The target was a nitrile hydratase beta subunit domain-containing protein from Saccharothrix, possibly represented by a single domain. Its binding site comprised a strand, a neighbouring helix and the adjoining loops.

Target sequence: MNELDERAPKPGAQPLWTEGEFANVMHLIAKEQAPRLFAIVEEYGEREDARVAGYGLAHPHHVDVNSVEGDFHLVSQSPERARQLFGISAGSRGVRTHLVWLTNLPEGDEGEG

Starting 64-residue minibinder: MRRRRFEDRPFYRWFSERMGVDFEEYEGYRLYIYDLAEENRLALELVDEETGETHTMYFPVDEQ

Computed backbone of the complex, before any changes:
Amino acid sequence: MNELDERAPKPGAQPLWTEGEFANVMHLIAKEQAPRLFAIVEEYGEREDARVAGYGLAHPHHVDVNSVEGDFHLVSQSPERARQLFGISAGSRGVRTHLVWLTNLPEGDEGEG
Amino acid sequence: MRRRRFEDRPFYRWFSERMGVDFEEYEGYRLYIYDLAEENRLALELVDEETGETHTMYFPVDEQ
């Protein structure tokens, strides 16, 4: 029986998906597994100026952040923890740091902040 | 705030001042920072992209 079910479809056989269906499947799979994109933004003064300190990808159990300046990569446990570290690194210069989500959650929930 | 303040960014300055890291000696190295939150410290890793040679140091993290 396994000999009848060898492996790849026969040459010329109809694919499991149309081109449109496969494109849709690829998009859904990629979107479902994608990490969430965020930025760490520094606020200078009181809503007077802002700069992006880094961009990050949030995975289920860690985040990866690339700095805009300093040219380094940070691995941390969560987006909020990464924000805290950037805040600490800014010292006492009156800089507030913010976590800004750049991609939405999958359907169902809002209010990321 | 203006661009010029970034020449003296605390993150970079913080590591240089705390551990005496001369980043010019590590030209060509990639900088990685690992948050070891359970140990309340950071691991700073400088990796030579050609050889894979790695220099690691540790910083305590003080919360503010």
């Amino acid at each position: 029986m396994n000999e009848l079910d060898e492996r790849a479809p026969k040459p010329g056989a109809q694919p499991l998906w149309t081109e449109g269906e496969f494109a849709n499947v690829m998009h859904l799979i990629a979107k479902e597994q994608a990490p969430r994109l965020f930025a760490i933004v520094e606020e200078y003064g009181e809503r007077e100026d802002a700069r992006v300190a880094g961009y990050g990808l949030a995975h289920p159990h860690h985040v990866d952040v690339n700095s805009v300046e300093g040219d380094f990569h940070l691995v941390s446990q969560s987006p909020e923890r990464a924000r805290q570290l950037f805040g600490i690194s800014a010292g006492s210069r009156g800089v507030r740091t913010h976590l800004v989500w750049l991609t939405n959650l999958p359907e169902g929930d809002e209010g990321e902040g | 705030m203006r661009r010029r303040r970034f020449e003296d960014r605390p993150f970079y300055r913080w590591f240089s001042e705390r551990m005496g890291v001369d980043f010019e000696e590590y030209e060509g190295y990639r900088l990685y920072i690992y948050d070891l939150a359970e140990e309340n410290r950071l691991a700073l890793e400088l990796v030579d992209e050609e050889t894979g040679e790695t220099h690691t140091m540790y910083f305590p993290v003080d919360e503010q």

Binder residues 31–35 paired with the target strand F72–S76, while the binder's first helix lay against the target helix near L85–S89. All structures and binding changes described here were computed, and none was observed experimentally.

## Trial 1

D35N with Q64K came out far behind the starting design in the prediction. Binder D35 had hydrogen-bonded to target S76 and the V75 backbone, packed against L85 and formed a salt bridge with R81, whereas Q64 had no stable contact. The variant could not be placed reliably. Asparagine keeps aspartate's size without its charge, so loss of the salt bridge was a plausible cause, though not an isolated one.

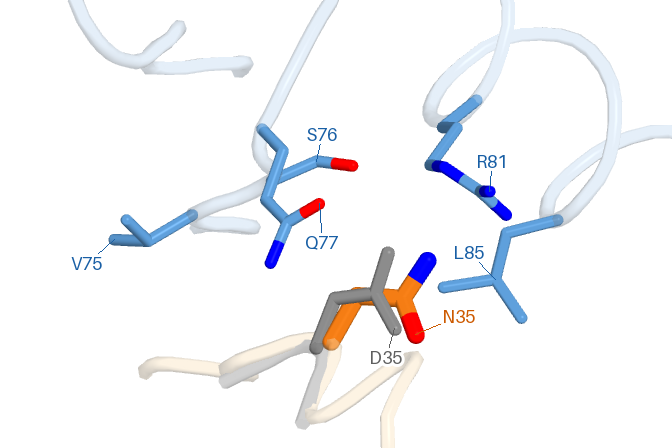
D35N, with the old side chain in gray, the new in orange, and target residues including S76, R81 and L85 in blue. Here and below, any dashes link polar atoms that lie close in one sampled model; some don't hold up in repeat predictions, and the text doesn't count them.

## Trial 2

The prediction put A37P behind. Both residues at this binder loop position touched target Q77, but in the variant binder R13 lay near target R93. Charge repulsion or proline's restricted backbone may have contributed.

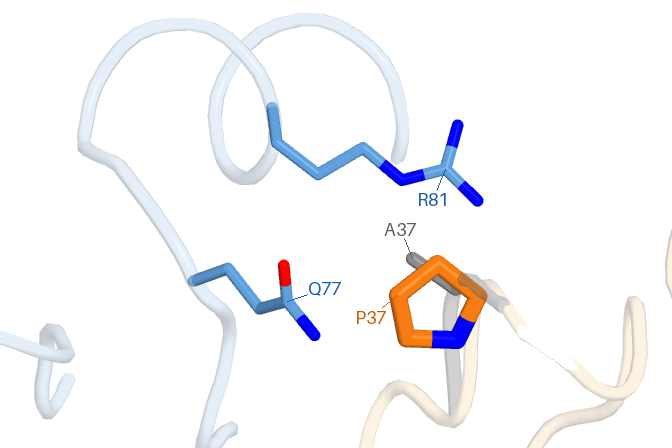
A37P with target Q77 and R81.

## Trial 3

M1Q with E63D came out about level and was not retained. These terminal binder residues had only grazed target R51 and R81, respectively, and neither replacement made a lasting contact.

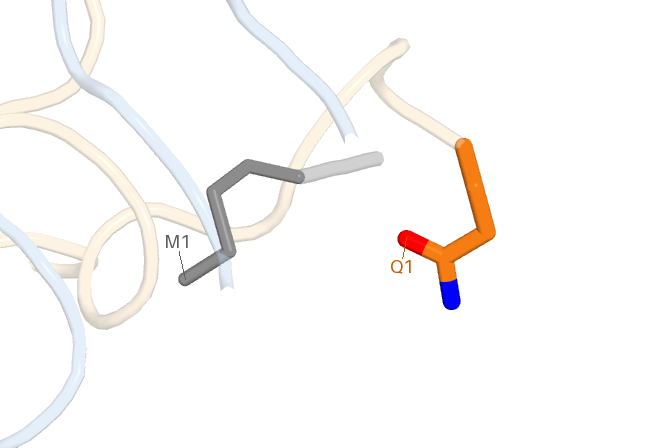
M1Q, with the old binder overlaid on the new pose and no target residue near enough to draw.

## Trial 4

Y34L with L42Y fell far behind in the prediction. Y34, in the binder's pairing strand, had rested on target V75, and L42, in its second strand, on L85. No dependable pose emerged. Removing one ring and introducing another could each have disturbed this packing.

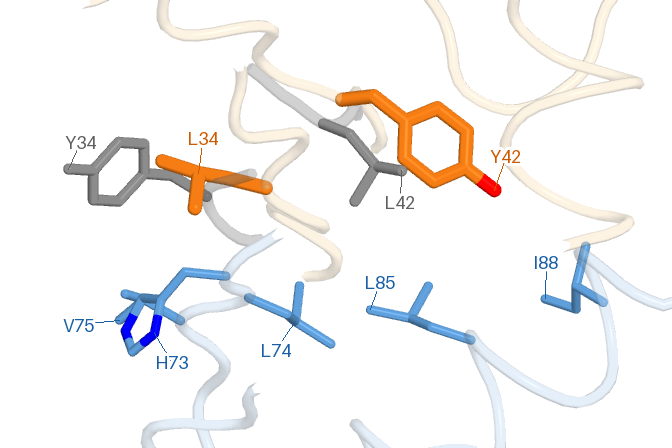
Y34L and L42Y, overlaid on the earlier pose, with target residues including V75 and L85.

## Trial 5

Y32F with D35Y also came out far behind in the prediction, with the binding pose unresolved. Binder Y32 had packed against target H73, and phenylalanine removed only its hydroxyl. Replacing the small acid beside target R81 with a bulky neutral ring was the more drastic change and the likelier cause.

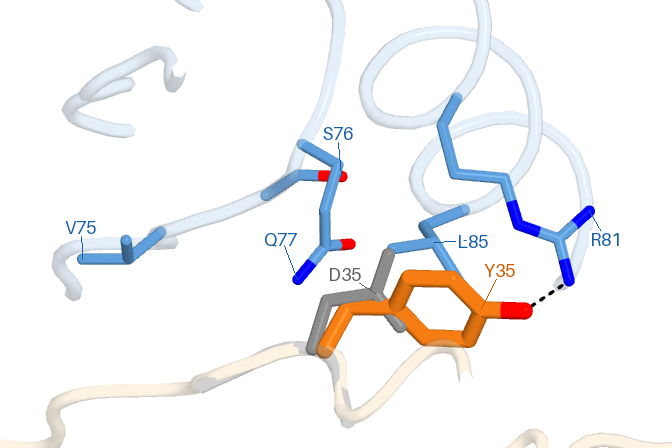
D35Y with target residues including S76, R81 and L85.

## Trial 6

M1H came out ahead in the prediction and became the running best. The binder's first residue now brushed target E69 instead of R51. Histidine can interact favorably with an acid, but so faint a contact did not clearly explain the gain.

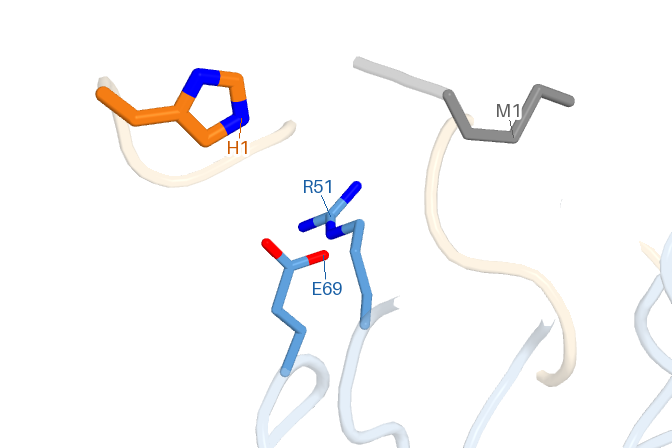
M1H with target R51 and E69, the old binder overlaid on the new pose.

## Trial 7

Made on the M1H design, L31R with I33L finished far behind it in the prediction. Binder L31 and I33 had packed on target F72, I33 also on L74, and their backbones had hydrogen-bonded to the target strand. The variant had no reliable pose. Arginine brought charge to a hydrophobic patch, and leucine favors strands less than isoleucine, so either could have disrupted the pairing.

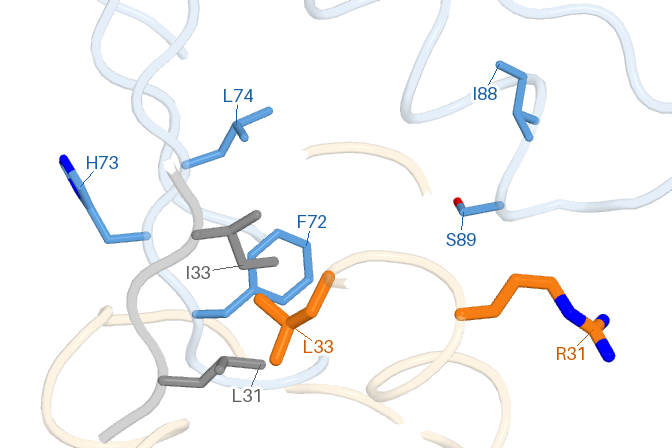
L31R and I33L, overlaid on the earlier pose, with target residues including F72, H73 and L74.

## Trial 8

L42A alone came out far behind in the prediction. Alanine scarcely reached target L85, which leucine had covered, suggesting that this position needed hydrophobic bulk. Elsewhere, binder R4 lost a salt bridge to target E69, and binder R9 packed there instead.

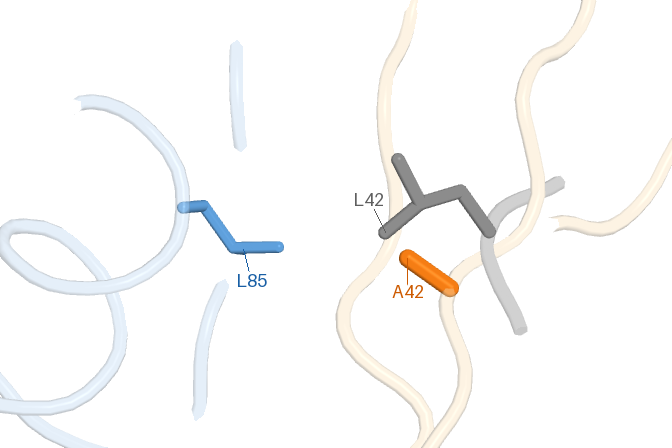
L42A with target L85.

## Trial 9

With P10K, the design came out behind in the prediction. Proline in the binder's first helix had packed on target S89. Lysine kept that contact, reached A90 and formed a salt bridge with target E42, but the pose shifted. The added contacts apparently did not compensate for the altered fit or the loss of proline's rigidity.

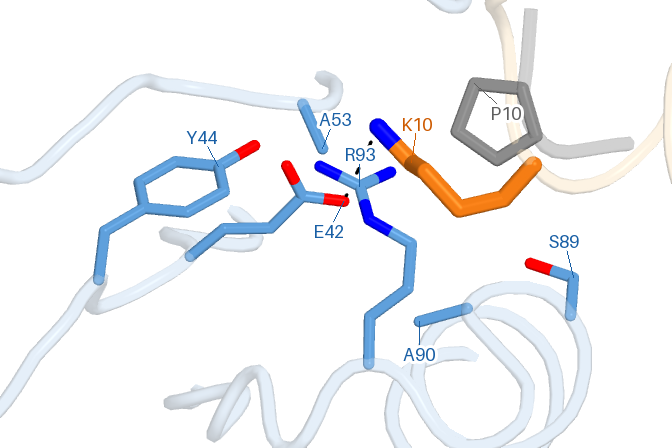
P10K with target residues including E42, S89 and A90.

## Trial 10

The prediction placed D35G far behind, without a trustworthy pose. This substitution isolated binder position 35, removing the side chain that engaged target S76, R81 and L85. Glycine may also have loosened the strand, but loss of the acid was common to the N, Y and G variants.

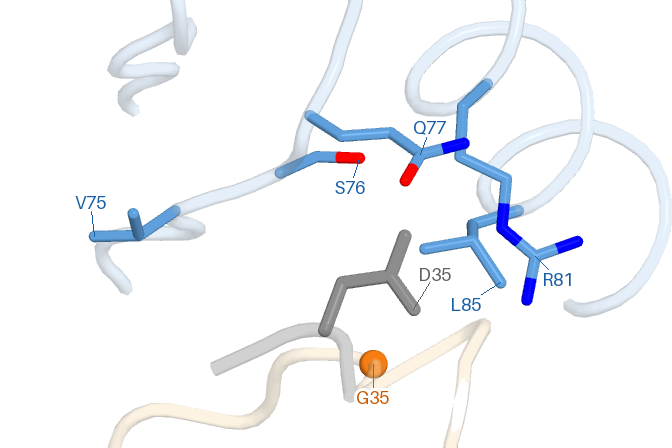
D35G, overlaid on the earlier pose, with target residues including S76, R81 and L85.

## Trial 11

R3Q with F11W came out far behind in the prediction. Binder R3 had only skimmed target D71, and glutamine made no steady contact. In the helix, F11 had nestled among target F72, L85, F86 and S89; tryptophan lost S89 but kept the rest. The larger ring may have fitted this pocket poorly.

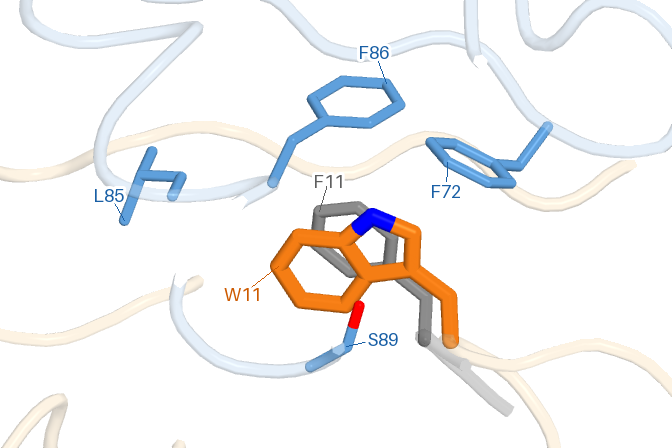
F11W with target F72, L85, F86 and S89.

## Trial 12

R3N left the prediction essentially unchanged and was not kept. The faint contact with target D71 vanished, while binder R30 gained a salt bridge to D71 and binder R13 packed on target R93. That R3 was dispensable here pointed toward F11W as the liability in trial 11.

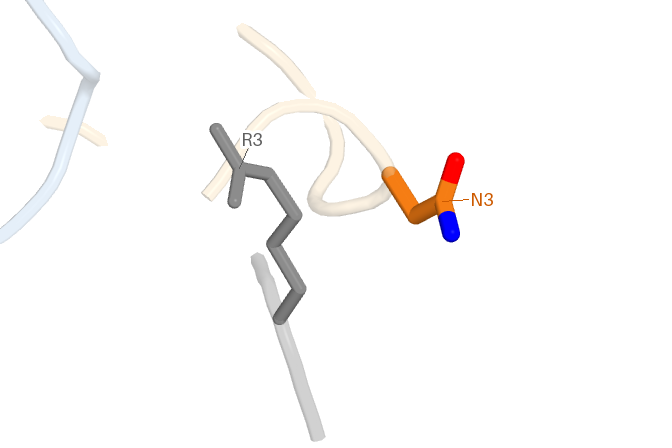
R3N, with the old binder overlaid on the new pose and no target residue near enough to draw.

## Trial 13

Y12W with L42Y came out behind in the prediction. In the binder helix, tryptophan preserved Y12's packing and backbone hydrogen bond at target G70 but lost F72. Y42 still touched target L85. Binder I33 gained L85, R4 switched from target E69 to D71, and R9 met E69, while F11 lost packing on F86 and D35 on R81. The larger rings may have unsettled the interface. Because a pose survived here, L42Y alone probably did not explain trial 4.

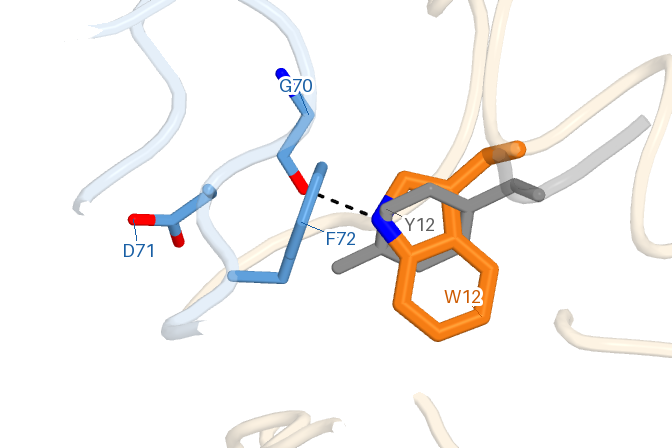
Y12W with target G70, D71 and F72.

## Trial 14

Y12K with I33H ended far behind in the prediction, and its placement was uncertain. Both original binder residues had packed on target F72, with Y12 also engaging G70 and I33 covering L74. More polar side chains presumably suited this hydrophobic surface poorly, though their effects were not separated.

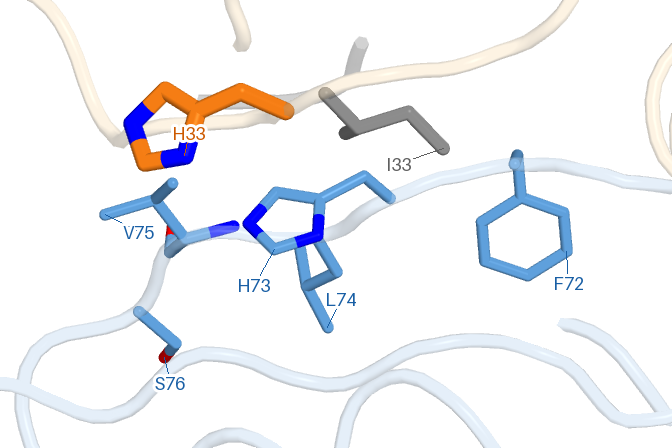
I33H, overlaid on the earlier pose, with target residues including F72 and L74.

## Trial 15

R9N with R30K came out ahead in the prediction, and both joined M1H in the running best. Binder R9, in a loop, had grazed target G70, whereas N9 hydrogen-bonded to the E69 backbone. In the pairing strand, R30 had only brushed target N66 and D71; K30 packed on D71 and F72 and formed a salt bridge with D71. These firmer contacts plausibly outweighed the lost bridge between binder R4 and target E69, although neither substitution could be credited alone.

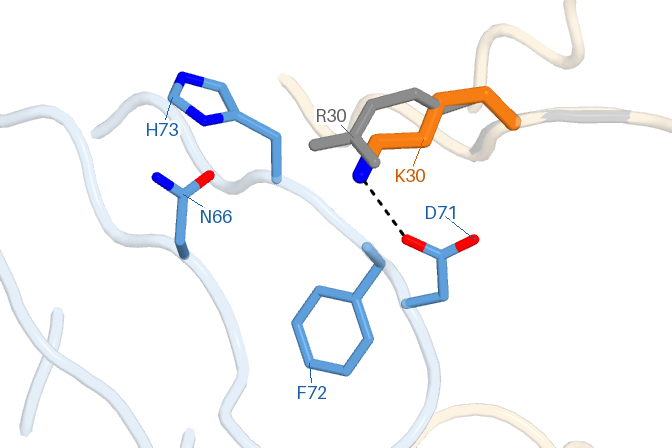
R30K with target N66, D71, F72 and H73.

## Trial 16

L31F with D35W came out far behind the new running best in the prediction, with no reliable pose. Phenylalanine added bulk where binder L31 met target F72, and tryptophan removed the acid facing R81. Given the result for D35G, losing D35 may have sufficed.

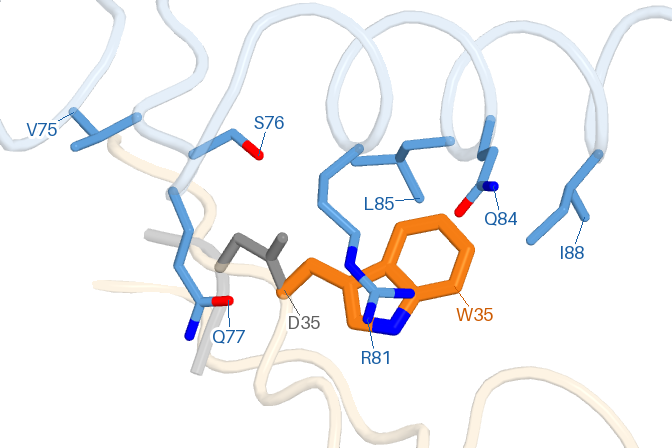
D35W with target residues including S76, R81 and L85.

## Final design and target preferences

The best design overall carried M1H, R9N and R30K. It came out far ahead of the start in the prediction, with a confidently modelled interface.

Final sequence: HRRRRFEDNPFYRWFSERMGVDFEEYEGYKLYIYDLAEENRLALELVDEETGETHTMYFPVDEQ

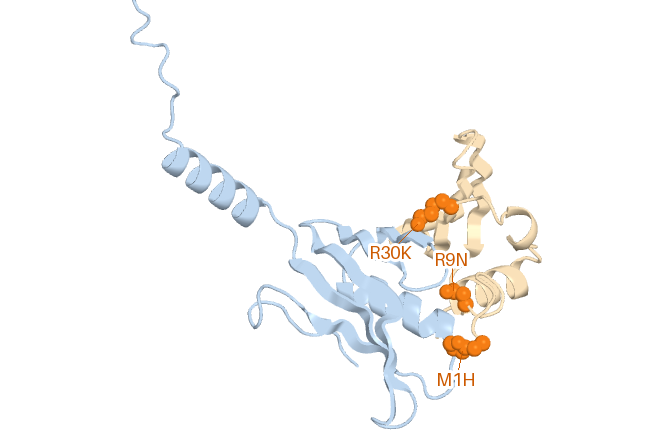
The final complex, with the target in pale blue, the binder in pale orange and side chains differing from the start as orange spheres.

The predictions favored a binder strand paired with target H73 and V75, with a small acid, D35, facing S76 and R81. Every variant lacking that aspartate lost a dependable pose. They also favored closely fitting hydrophobic side chains: binder L31 and I33 over target F72 and L74, F11 among F72, F86 and S89, and L42 against L85. Binder Y32 and Y34 covered the target strand, P10 and W14 met S89, and Y12 engaged G70, although much of this evidence came from paired substitutions and W14 was never varied.

Gains arose at the periphery, from H1 and from the combination of a short hydrogen-bonding residue, N9, at the target E69 backbone with a basic residue, K30, at D71. The predictions argued against shrinking L42, replacing P10 with lysine or placing proline at 37, and, less directly, against larger rings or polar side chains in the hydrophobic centre of the interface.